# Fitting an antibody Fv to a DUF2750 protein

This site poses a mixed chemical problem: a greasy helix face lies beside a loop carrying tryptophan and asparagine, with an aspartate nearby. A binder has to cover the nonpolar surface without leaving polar groups stripped of water and short of partners. The target is a DUF2750 domain-containing protein from Paenibacillaceae.

Target sequence: MFEECMDALGDNTRIYSLDESVRVIARLVFSFPFTNWGSIDWNSVERKIAIHDVDEIRKLDEFENENELLIIWDEMNLPVVESTLEKILNHFDDVEAVGFNTWIVNMEMNKLIEISHDGRITFGKYDGN

Starting Fv: VH: QVQLQESGPGLVKPSETLSLTCTVSGFTILFYAFHWVRQAPGKGLEWLGVIKLLGKTDYNTPFTSRLTISVDTSKNQFSLKLSSVTAADTAVYYCARNGHHYFGHWGQGTLVTVSS VL: EIVLTQSPDFQSVTPKEKVTITCRASQSVSSLLHWYQQKPDQSPKLLIKHASTLESGIPSRFSGSGSGTDFTLTINSLEAEDAATYYCQQAYSDKSTFGQGTKLEIK

Backbone model:
């Protein structure tokens, strides 16, 4: 699952150390309104869009100037991975198959895609800082 | 596969500190809140406290002076310490993961006996 | 503190009978009231969440109802394996509480 995803994303994919990954996840949890049960509290996010098709993400102007994105999985002992939007979207099935829930977030941590294990995909903007 | 497992000494002397660990597997501890619940022999379930995201805690009122719940993210574990124990603290101790306002995943429980 | 009071504390019942267990909250918990089953020497098991939603894998003879302060767990056509202690639980407040328990025995 993870190894297949890394093969799909290709050579320019950066895999964070586990220590770096814990710090990134702490930043994520600090920056967005998480519930106590492993998901974003979408009722606290005003700027949000339900995504029904991966191609809807390609049309979002919100990522137009974002070069690298972080992939974060709710799965034990998995690192945070850095890739590009284009590579993530071209291999979206491989990315979502790795963990229970998946978050794709920009480096500033104010734009996020949540891929829920139940198949719901939501894009949101949030500035809690 | 989500699993929680309690561990620690089965016997603790009065006035000492009871210390337990819940080891979590199948998911990362960082995205969830976790609870400790205990059950004295022949008695009902008693909620002790919760540790939430970013280390925030809330404790059942009778235990606020004696109870500490903490997390070790590097080991995917969270812990309970209960100081100044007496025979009244003899119980099976459970850890549980927070669901959508319910406790959907429980450990198997570990008996702690407080005795001289 | 939100106190949950169950009734009855104990009941001896015949198989295939309908059993009703009540839980009364000292203040409104909306629909955030849950039911657990605990068999001897086992961890509690979630049966009903959010007052009336049956947990996956739980037999349809179990049902829940109520909101606010008055809640009911119903077991239609009791089976021998249903001998257990049943607890209600609220997580409306950050300080969760449990009812005192209702023990069911089979005659």
């Amino acid at each position: 699952m993870f190894e297949e995803c890394m093969d799909a994303l290709g050579d320019n994919t950066r895999i964070y150390s586990l220590d770096e990954s814990v710090r990134v996840i702490a930043r994520l949890v600090f920056s967005f309104p998480f519930t106590n049960w492993g998901s974003i509290d979408w009722n606290s996010v005003e700027r949000k869009i339900a995504i029904h098709d991966v191609d809807e993400i390609r049309k979002l102007d919100e990522f137009e100037n974002e070069n690298e994105l972080l992939i974060i999985w709710d799965e034990m002992n998995l690192p945070v991975v850095e890739s590009t939007l284009e590579k993530i979207l071209n291999h979206f099935d491989d990315v979502e198959a790795v963990g229970f829930n998946t978050w794709i977030v920009n480096m500033e941590m104010n734009k996020l895609i949540e891929i829920s294990h139940d198949g719901r995909i939501t894009f949101g903007k949030y500035d809690g800082n | 596969q989500v699993q929680l497992q309690e561990s620690g000494p089965g016997l603790v002397k009065p006035s000492e500190t009871l210390s337990l660990t819940c080891t979590v597997s199948g998911f990362t501890i960082l995205f969830y809140a976790f609870h400790w619940v205990r059950q004295a022999p022949g008695k009902g379930l008693e909620w002790l406290g919760v540790i939430k995201l970013l280390g925030k805690t809330d404790y059942n009122t009778p235990f606020t002076s004696r109870l500490t719940i903490s997390v070790d993210t590097s080991k995917n574990q969270f812990s309970l310490k209960l100081s100044s124990v007496t025979a009244a603290d003899t119980a099976v101790y459970y850890c549980a993961r927070n669901g959508h306002h319910y406790f959907g995943h429980w450990g198997q429980g570990t008996l702690v006996t407080v005795s001289s | 503190e939100i106190v949950l009071t169950q009734s009855p504390d104990f009941q001896s019942v015949t198989p295939k009978e309908k059993v009703t267990i009540t839980c009364r909250a000292s203040q409104s918990v909306s629909s955030l009231l849950h039911w657990y089953q605990q068999k001897p020497d086992q961890s509690p098991k979630l049966l009903i969440k959010h007052a009336s939603t049956l947990e996956s894998g739980i037999p349809s003879r179990f049902s829940g109802s109520g909101s606010g302060t008055d809640f009911t767990l119903t077991i239609n056509s009791l089976e021998a394996e249903d001998a257990a202690t049943y607890y209600c639980q609220q997580a409306y407040s950050d300080k969760s509480t449990f009812g005192q328990g209702t023990k069911l025995e089979i005659k």

All structures and binding changes here are computed predictions, not measurements. Antibody residues are marked HC (heavy chain) or LC (light chain), and unmarked residues belong to the target. Numbering runs sequentially along each chain and follows no antibody scheme.

## Round 1: HC F31Y and HC N98Y

HC Phe31, in CDR-H1, nestles among the target's Ile25, Leu28, Val29, Phe34, Asp74 and Trp103, and shares a backbone hydrogen bond with Gly38. HC Asn98, in CDR-H3, only grazes Asn36 and Trp37.

Prediction places this pair far below the starting design. No reliable pose emerges. A hydroxyl may be costly to bury in the mostly nonpolar pocket around HC Phe31, though either tyrosine could be responsible.

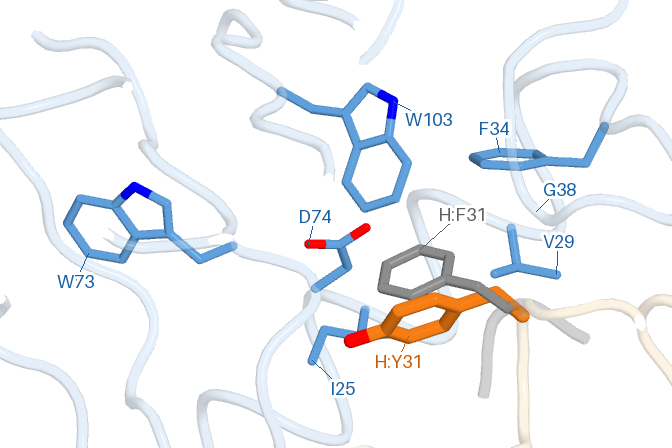
HC F31Y among Ile25, Val29, Phe34, Asp74 and Trp103, with the old side chain gray, the new one orange and target residues blue. In every panel, a dashed line is a polar contact in that particular model; the text counts only contacts that most of the models share.

## Round 2: HC L53P and HC H100E

HC Leu53, in CDR-H2, rests against Val29, Phe34 and Asn36, while HC His100, in CDR-H3, lies on Trp37.

The predicted effect on binding is detrimental, and the binding geometry is uncertain. Proline offers less nonpolar reach than leucine and restricts the backbone, which could account for the loss.

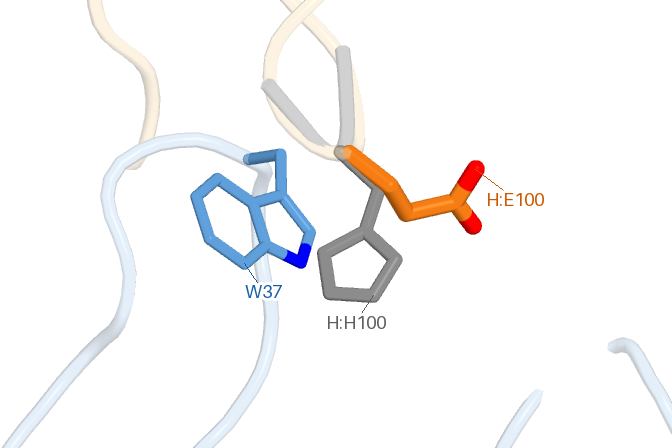
HC H100E beside Trp37, with the variant overlaid on the earlier pose.

## Round 3: HC L30H and HC L54F

Both leucines meet the target helix: HC Leu30 at Ile25, and HC Leu54 at Val29 and Phe30.

This variant is expected to bind much less tightly than the start. Its contacts cannot be assigned with confidence. Histidine may be too polar for Ile25, or a rigid phenyl ring may fit the helix less well than leucine.

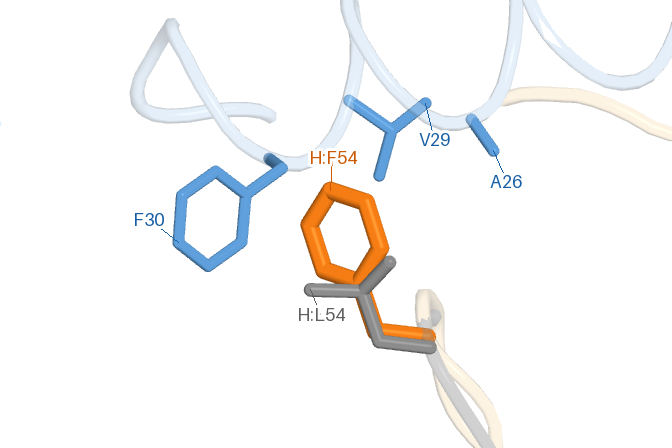
HC L54F near Ala26, Val29 and Phe30, superimposed on the earlier pose.

## Round 4: HC Y32G and HC L53T

HC Tyr32 lies against Trp37, Gly38 and Asp74, hydrogen bonding to the aspartate. HC Leu53 covers Val29, Phe34 and Asn36.

Carrying these replacements, the Fv is predicted to bind worse than the start, with no dependable pose. Lost packing is a plausible cause, since glycine removes both ring and hydroxyl, and threonine is shorter and more polar than leucine.

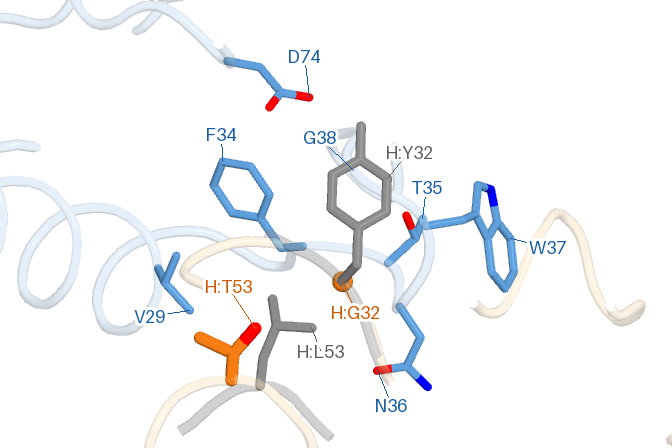
HC Y32G and HC L53T on the earlier pose, with Val29, Phe34, Asn36, Trp37 and Asp74.

## Round 5: HC A33L and HC H100F

HC Ala33 touches Asn36, and their backbones share a hydrogen bond. HC His100 contacts Trp37.

The calculation ranks this variant below the start, which remains the best design so far. The complex is poorly defined. Leucine might crowd the close backbone approach, but its effect cannot be separated from the phenylalanine's.

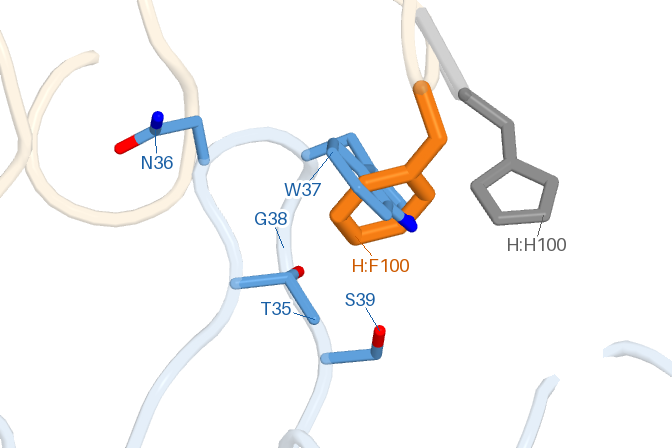
HC H100F laid onto the earlier pose, beside the target loop from Thr35 to Ser39.

## Round 6: HC N98E and HC H100E

Two glutamates enter CDR-H3, where HC Asn98 skims Asn36 and Trp37 and HC His100 leans on Trp37.

The computed effect is strongly favorable, and both replacements are carried forward. HC Glu98 packs against Asn36 and hydrogen bonds to it, HC Glu100 keeps the Trp37 contact, and HC Lys52 loses touch with Asn36. Glutamate's extra reach probably lets it accept a bond from the asparagine amide. HC H100E also appears in round 2's losing pair, so its own contribution is unclear.

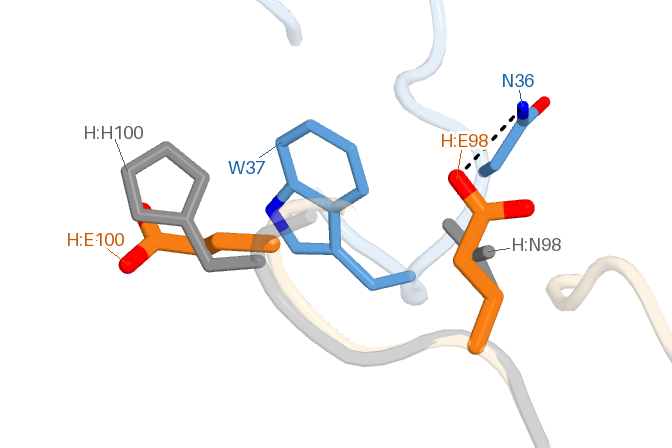
HC N98E and HC H100E with Asn36 and Trp37.

## Round 7: HC F31R and HC L54F

HC Phe31 occupies the pocket between the helix, Phe34 and Trp103. HC Leu54 now touches Ala26 as well as Val29 and Phe30.

Modelled binding is much weaker than for the best design so far, and no convincing pose results. Burying arginine's charge is probably expensive even with Asp74 nearby, though HC L54F, shared with round 3, is also suspect.

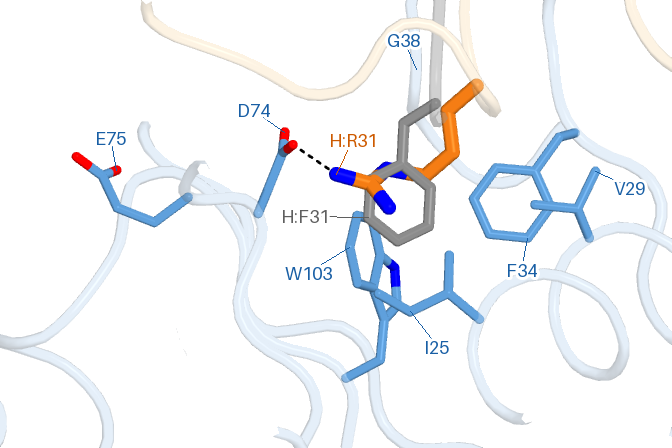
HC F31R amid Ile25, Val29, Phe34, Asp74 and Trp103.

## Round 8: HC L54Y and HC E100Q

HC Leu54 sits on Ala26, Val29 and Phe30, and HC Glu100 on Trp37.

With this pair, the Fv is expected to bind far worse than the best design so far. Its placement is unresolved. Another aromatic ring against the helix could be the trouble, as could neutralizing the glutamate.

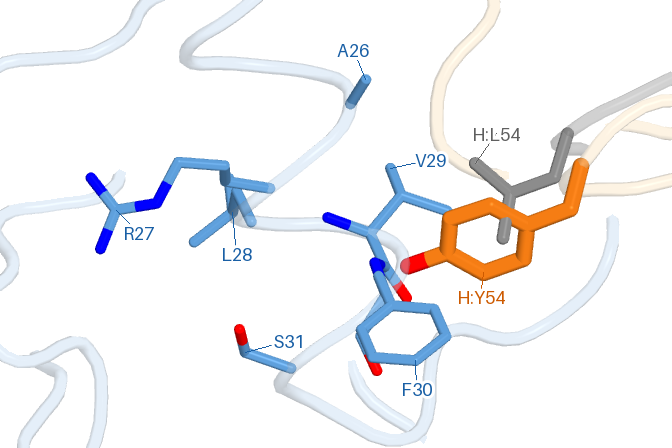
HC L54Y overlaid on the earlier pose, alongside Ala26, Val29 and Phe30.

## Round 9: HC G26L and HC E100Q

HC Gly26, in CDR-H1, brushes Glu75 and Met76, while HC Glu100 rests on Trp37.

Prediction puts the variant far below the best design so far, without a trustworthy pose. Glycine may permit a loop shape that leucine resists. HC E100Q is common to this loss and the previous one, hinting that the charge matters, although the Trp37 contact does not explain why.

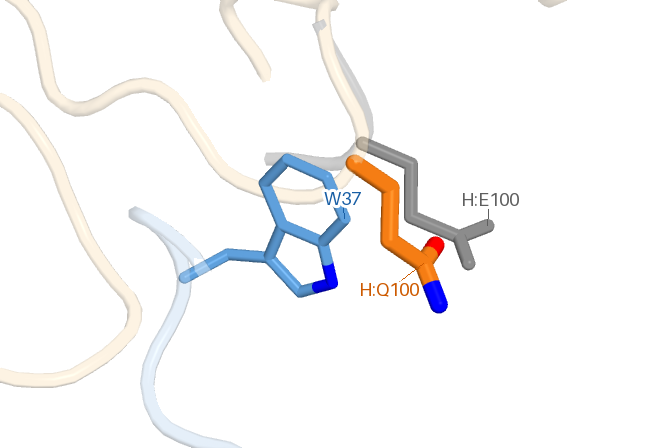
HC E100Q next to Trp37, superimposed on the earlier pose.

## Round 10: HC T28V and HC G99Y

HC Thr28, in CDR-H1, contacts Asp74. HC Gly99, in CDR-H3, hardly reaches Trp37.

The modelled effect is favorable, making this the best design so far. HC Val28 touches Ile25, Asp74 and Glu75, and its backbone hydrogen bonds to Asp74. HC Tyr99 lies against Trp37. Elsewhere, HC Ser25 picks up Met76 and HC Phe31 adds packing against Gly38. Exchanging threonine's hydroxyl for a methyl plausibly suits Ile25 and settles the loop, but the tyrosine may share the credit.

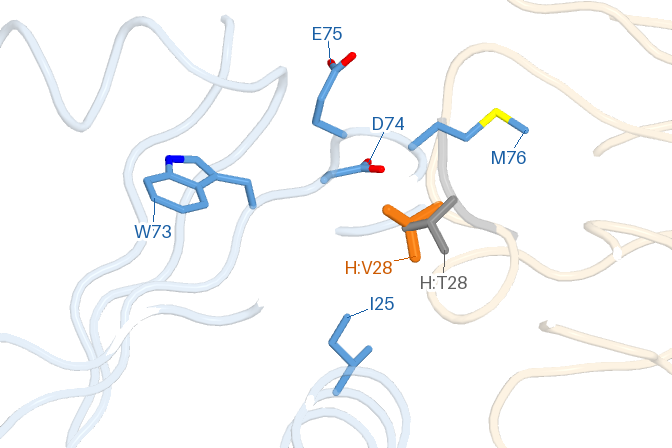
HC T28V with Ile25, Asp74, Glu75 and Met76.

## Round 11: HC E98L and HC H101W

HC Glu98 hydrogen bonds to Asn36, and HC His101, also in CDR-H3, lies on Trp37.

The variant is predicted to bind less tightly than the best design so far. HC Leu98 and HC Trp101 both contact Trp37, and HC Lys52 returns to Asn36, but the glutamate's hydrogen bond is gone. More nonpolar surface around the target's indole apparently cannot make up for that polar partnership.

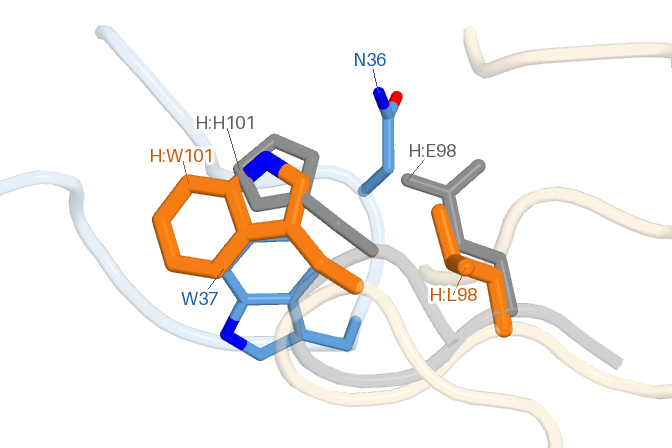
HC E98L and HC H101W beside Asn36 and Trp37.

## Round 12: HC Y32S and HC A33S

HC Tyr32 spans Trp37 and Asp74, hydrogen bonding to the latter. HC Ala33 pairs with the Asn36 backbone.

Carrying both serines, the Fv is computed to bind far worse than the best design so far, and its pose is unsettled. Serine has a hydroxyl but is probably too short to bridge the way HC Tyr32 does. Added polarity at HC position 33 may also cost something.

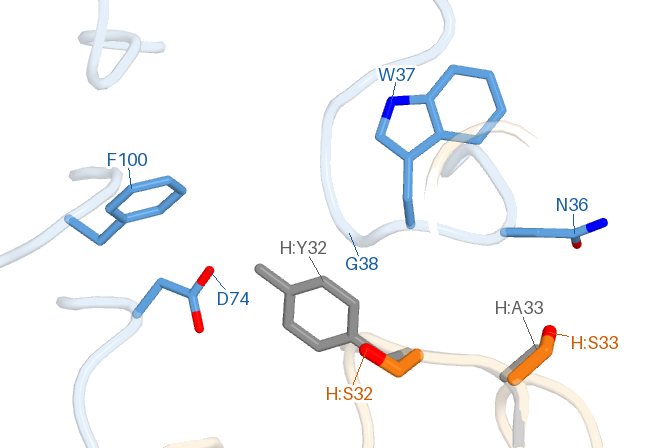
HC Y32S and HC A33S near Asn36, Trp37, Gly38 and Asp74.

## Round 13: HC Y99D and LC A91G

HC Tyr99 leans on Trp37, whereas LC Ala91, in CDR-L3, has no persistent target contact.

The calculation places this pair above the best design so far, and both replacements stay. HC Asp99 only grazes Trp37, LC Gly91 makes no lasting contact, and HC Phe31 loses its packing against Gly38. These contacts do not explain the gain. An indirect effect on loop shape or electrostatics is possible.

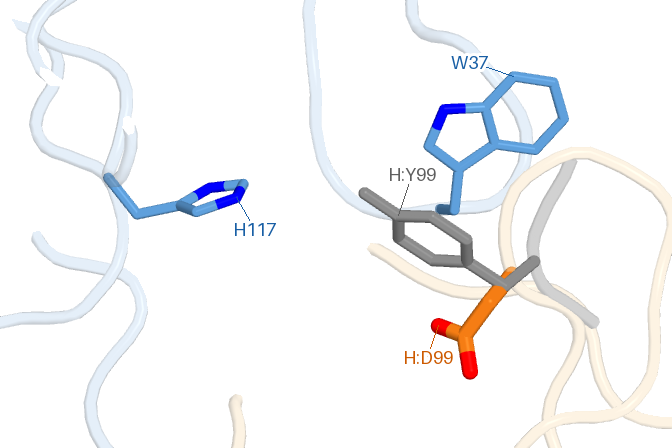
HC Y99D with the target's Trp37 and His117.

## Round 14: HC V28L and LC E55Q

HC Val28 fits against Ile25, Asp74 and Glu75, with its backbone bonded to Asp74. LC Glu55, in CDR-L2, has no regular partner on the target.

The predicted effect is strongly detrimental relative to the best design so far. HC Leu28 trades all those interactions for Met76, HC Ser25 loses Met76, and HC Tyr32 loses its packing against Asp74. LC Gln55 remains unengaged, so the likelier cause is the longer leucine unseating CDR-H1.

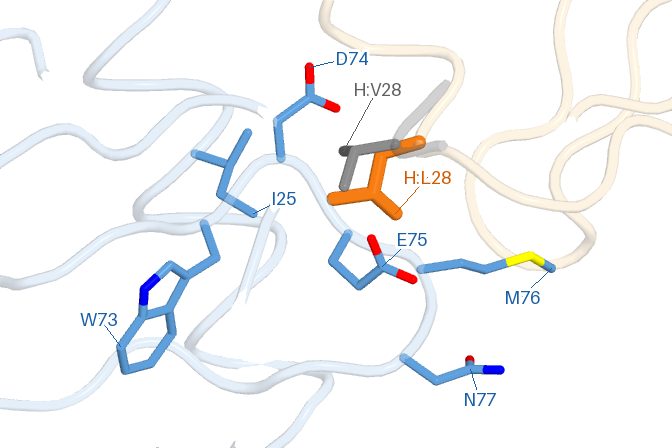
HC V28L near Ile25, Asp74, Glu75 and Met76.

## Round 15: HC L54Y and HC E98R

HC Leu54 covers Val29 and Phe30. HC Glu98 hydrogen bonds to Asn36 and now lies against Trp37 too.

This variant is expected to bind much less tightly than the best design so far. HC Tyr54 keeps both helix contacts and adds a hydrogen bond to the Val29 backbone, but HC Arg98 scarcely reaches Asn36 or Trp37. HC Leu53 loses Phe34, and HC Ser25 loses Met76. Arginine cannot replace glutamate as an acceptor, which likely matters, and the tyrosine may disturb neighboring packing.

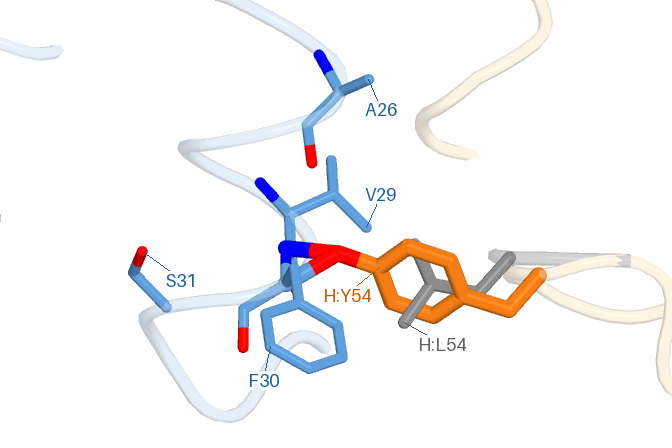
HC L54Y with Ala26, Val29, Phe30 and Ser31.

## Round 16: HC L30I and HC Y32L

HC Leu30 touches Val22 and Ile25. HC Tyr32 contacts Trp37, Gly38 and its hydrogen bond partner, Asp74.

With these replacements, the Fv is predicted to bind far worse than the best design so far, and cannot be placed reliably. Leucine lacks tyrosine's flat ring and hydroxyl, a plausible cause, though isoleucine's different branching may contribute.

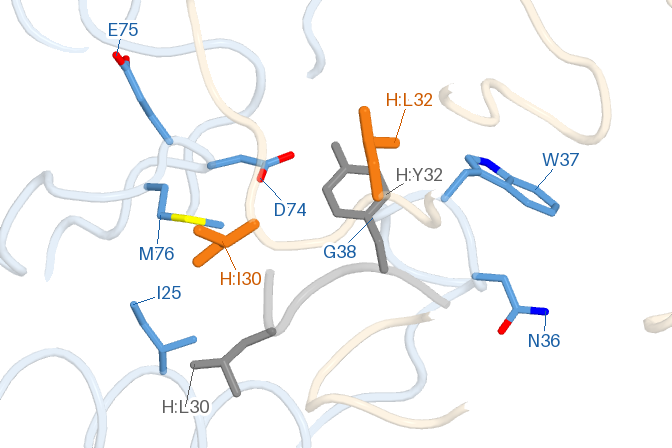
HC Y32L and HC L30I among Ile25, Trp37, Gly38 and Asp74.

## The resulting design

The round 13 design is the best overall, with a confidently modelled interface and predicted binding far better than the start. It carries HC T28V, HC N98E, HC G99D, HC H100E and LC A91G.

Final Fv: VH: QVQLQESGPGLVKPSETLSLTCTVSGFVILFYAFHWVRQAPGKGLEWLGVIKLLGKTDYNTPFTSRLTISVDTSKNQFSLKLSSVTAADTAVYYCAREDEHYFGHWGQGTLVTVSS VL: EIVLTQSPDFQSVTPKEKVTITCRASQSVSSLLHWYQQKPDQSPKLLIKHASTLESGIPSRFSGSGSGTDFTLTINSLEAEDAATYYCQQGYSDKSTFGQGTKLEIK

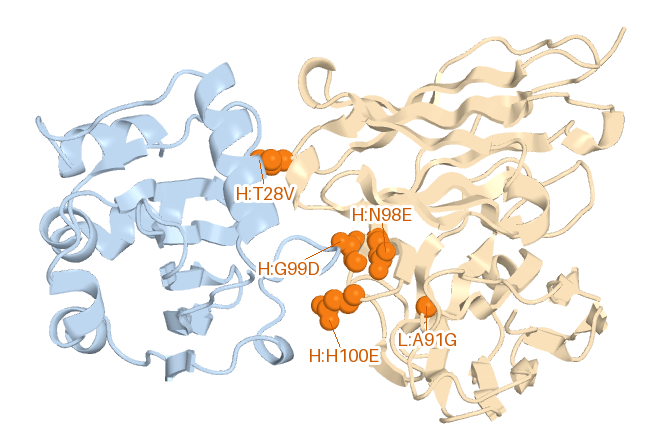
The whole final complex, with the target pale blue, the binder pale orange and side chains that differ from the start as orange spheres.

## What this target wants

The heavy chain carries the modelled interface. Because replacements come in pairs, preferences at single positions are inferences.

In CDR-H1, the predictions favor HC Phe31 in the nonpolar pocket and HC Tyr32 bridging Trp37 and Asp74. Compact HC Val28 and small HC Ala33 accompany backbone hydrogen bonds to Asp74 and Asn36, respectively. Along the helix, leucine is favored at HC positions 30, 53 and 54.

In CDR-H3, they favor acidic residues: HC Glu98 as an acceptor for Asn36, and HC Glu100 alongside HC His101 on Trp37. Close packing at HC position 99 appears dispensable.

The predictions argue against polar groups in the HC Phe31 pocket, shortening HC Tyr32, enlarging HC Val28 or HC Ala33, aromatic rings at HC position 54, and giving up either glutamate. An added contact is worth little if the surrounding fit deteriorates.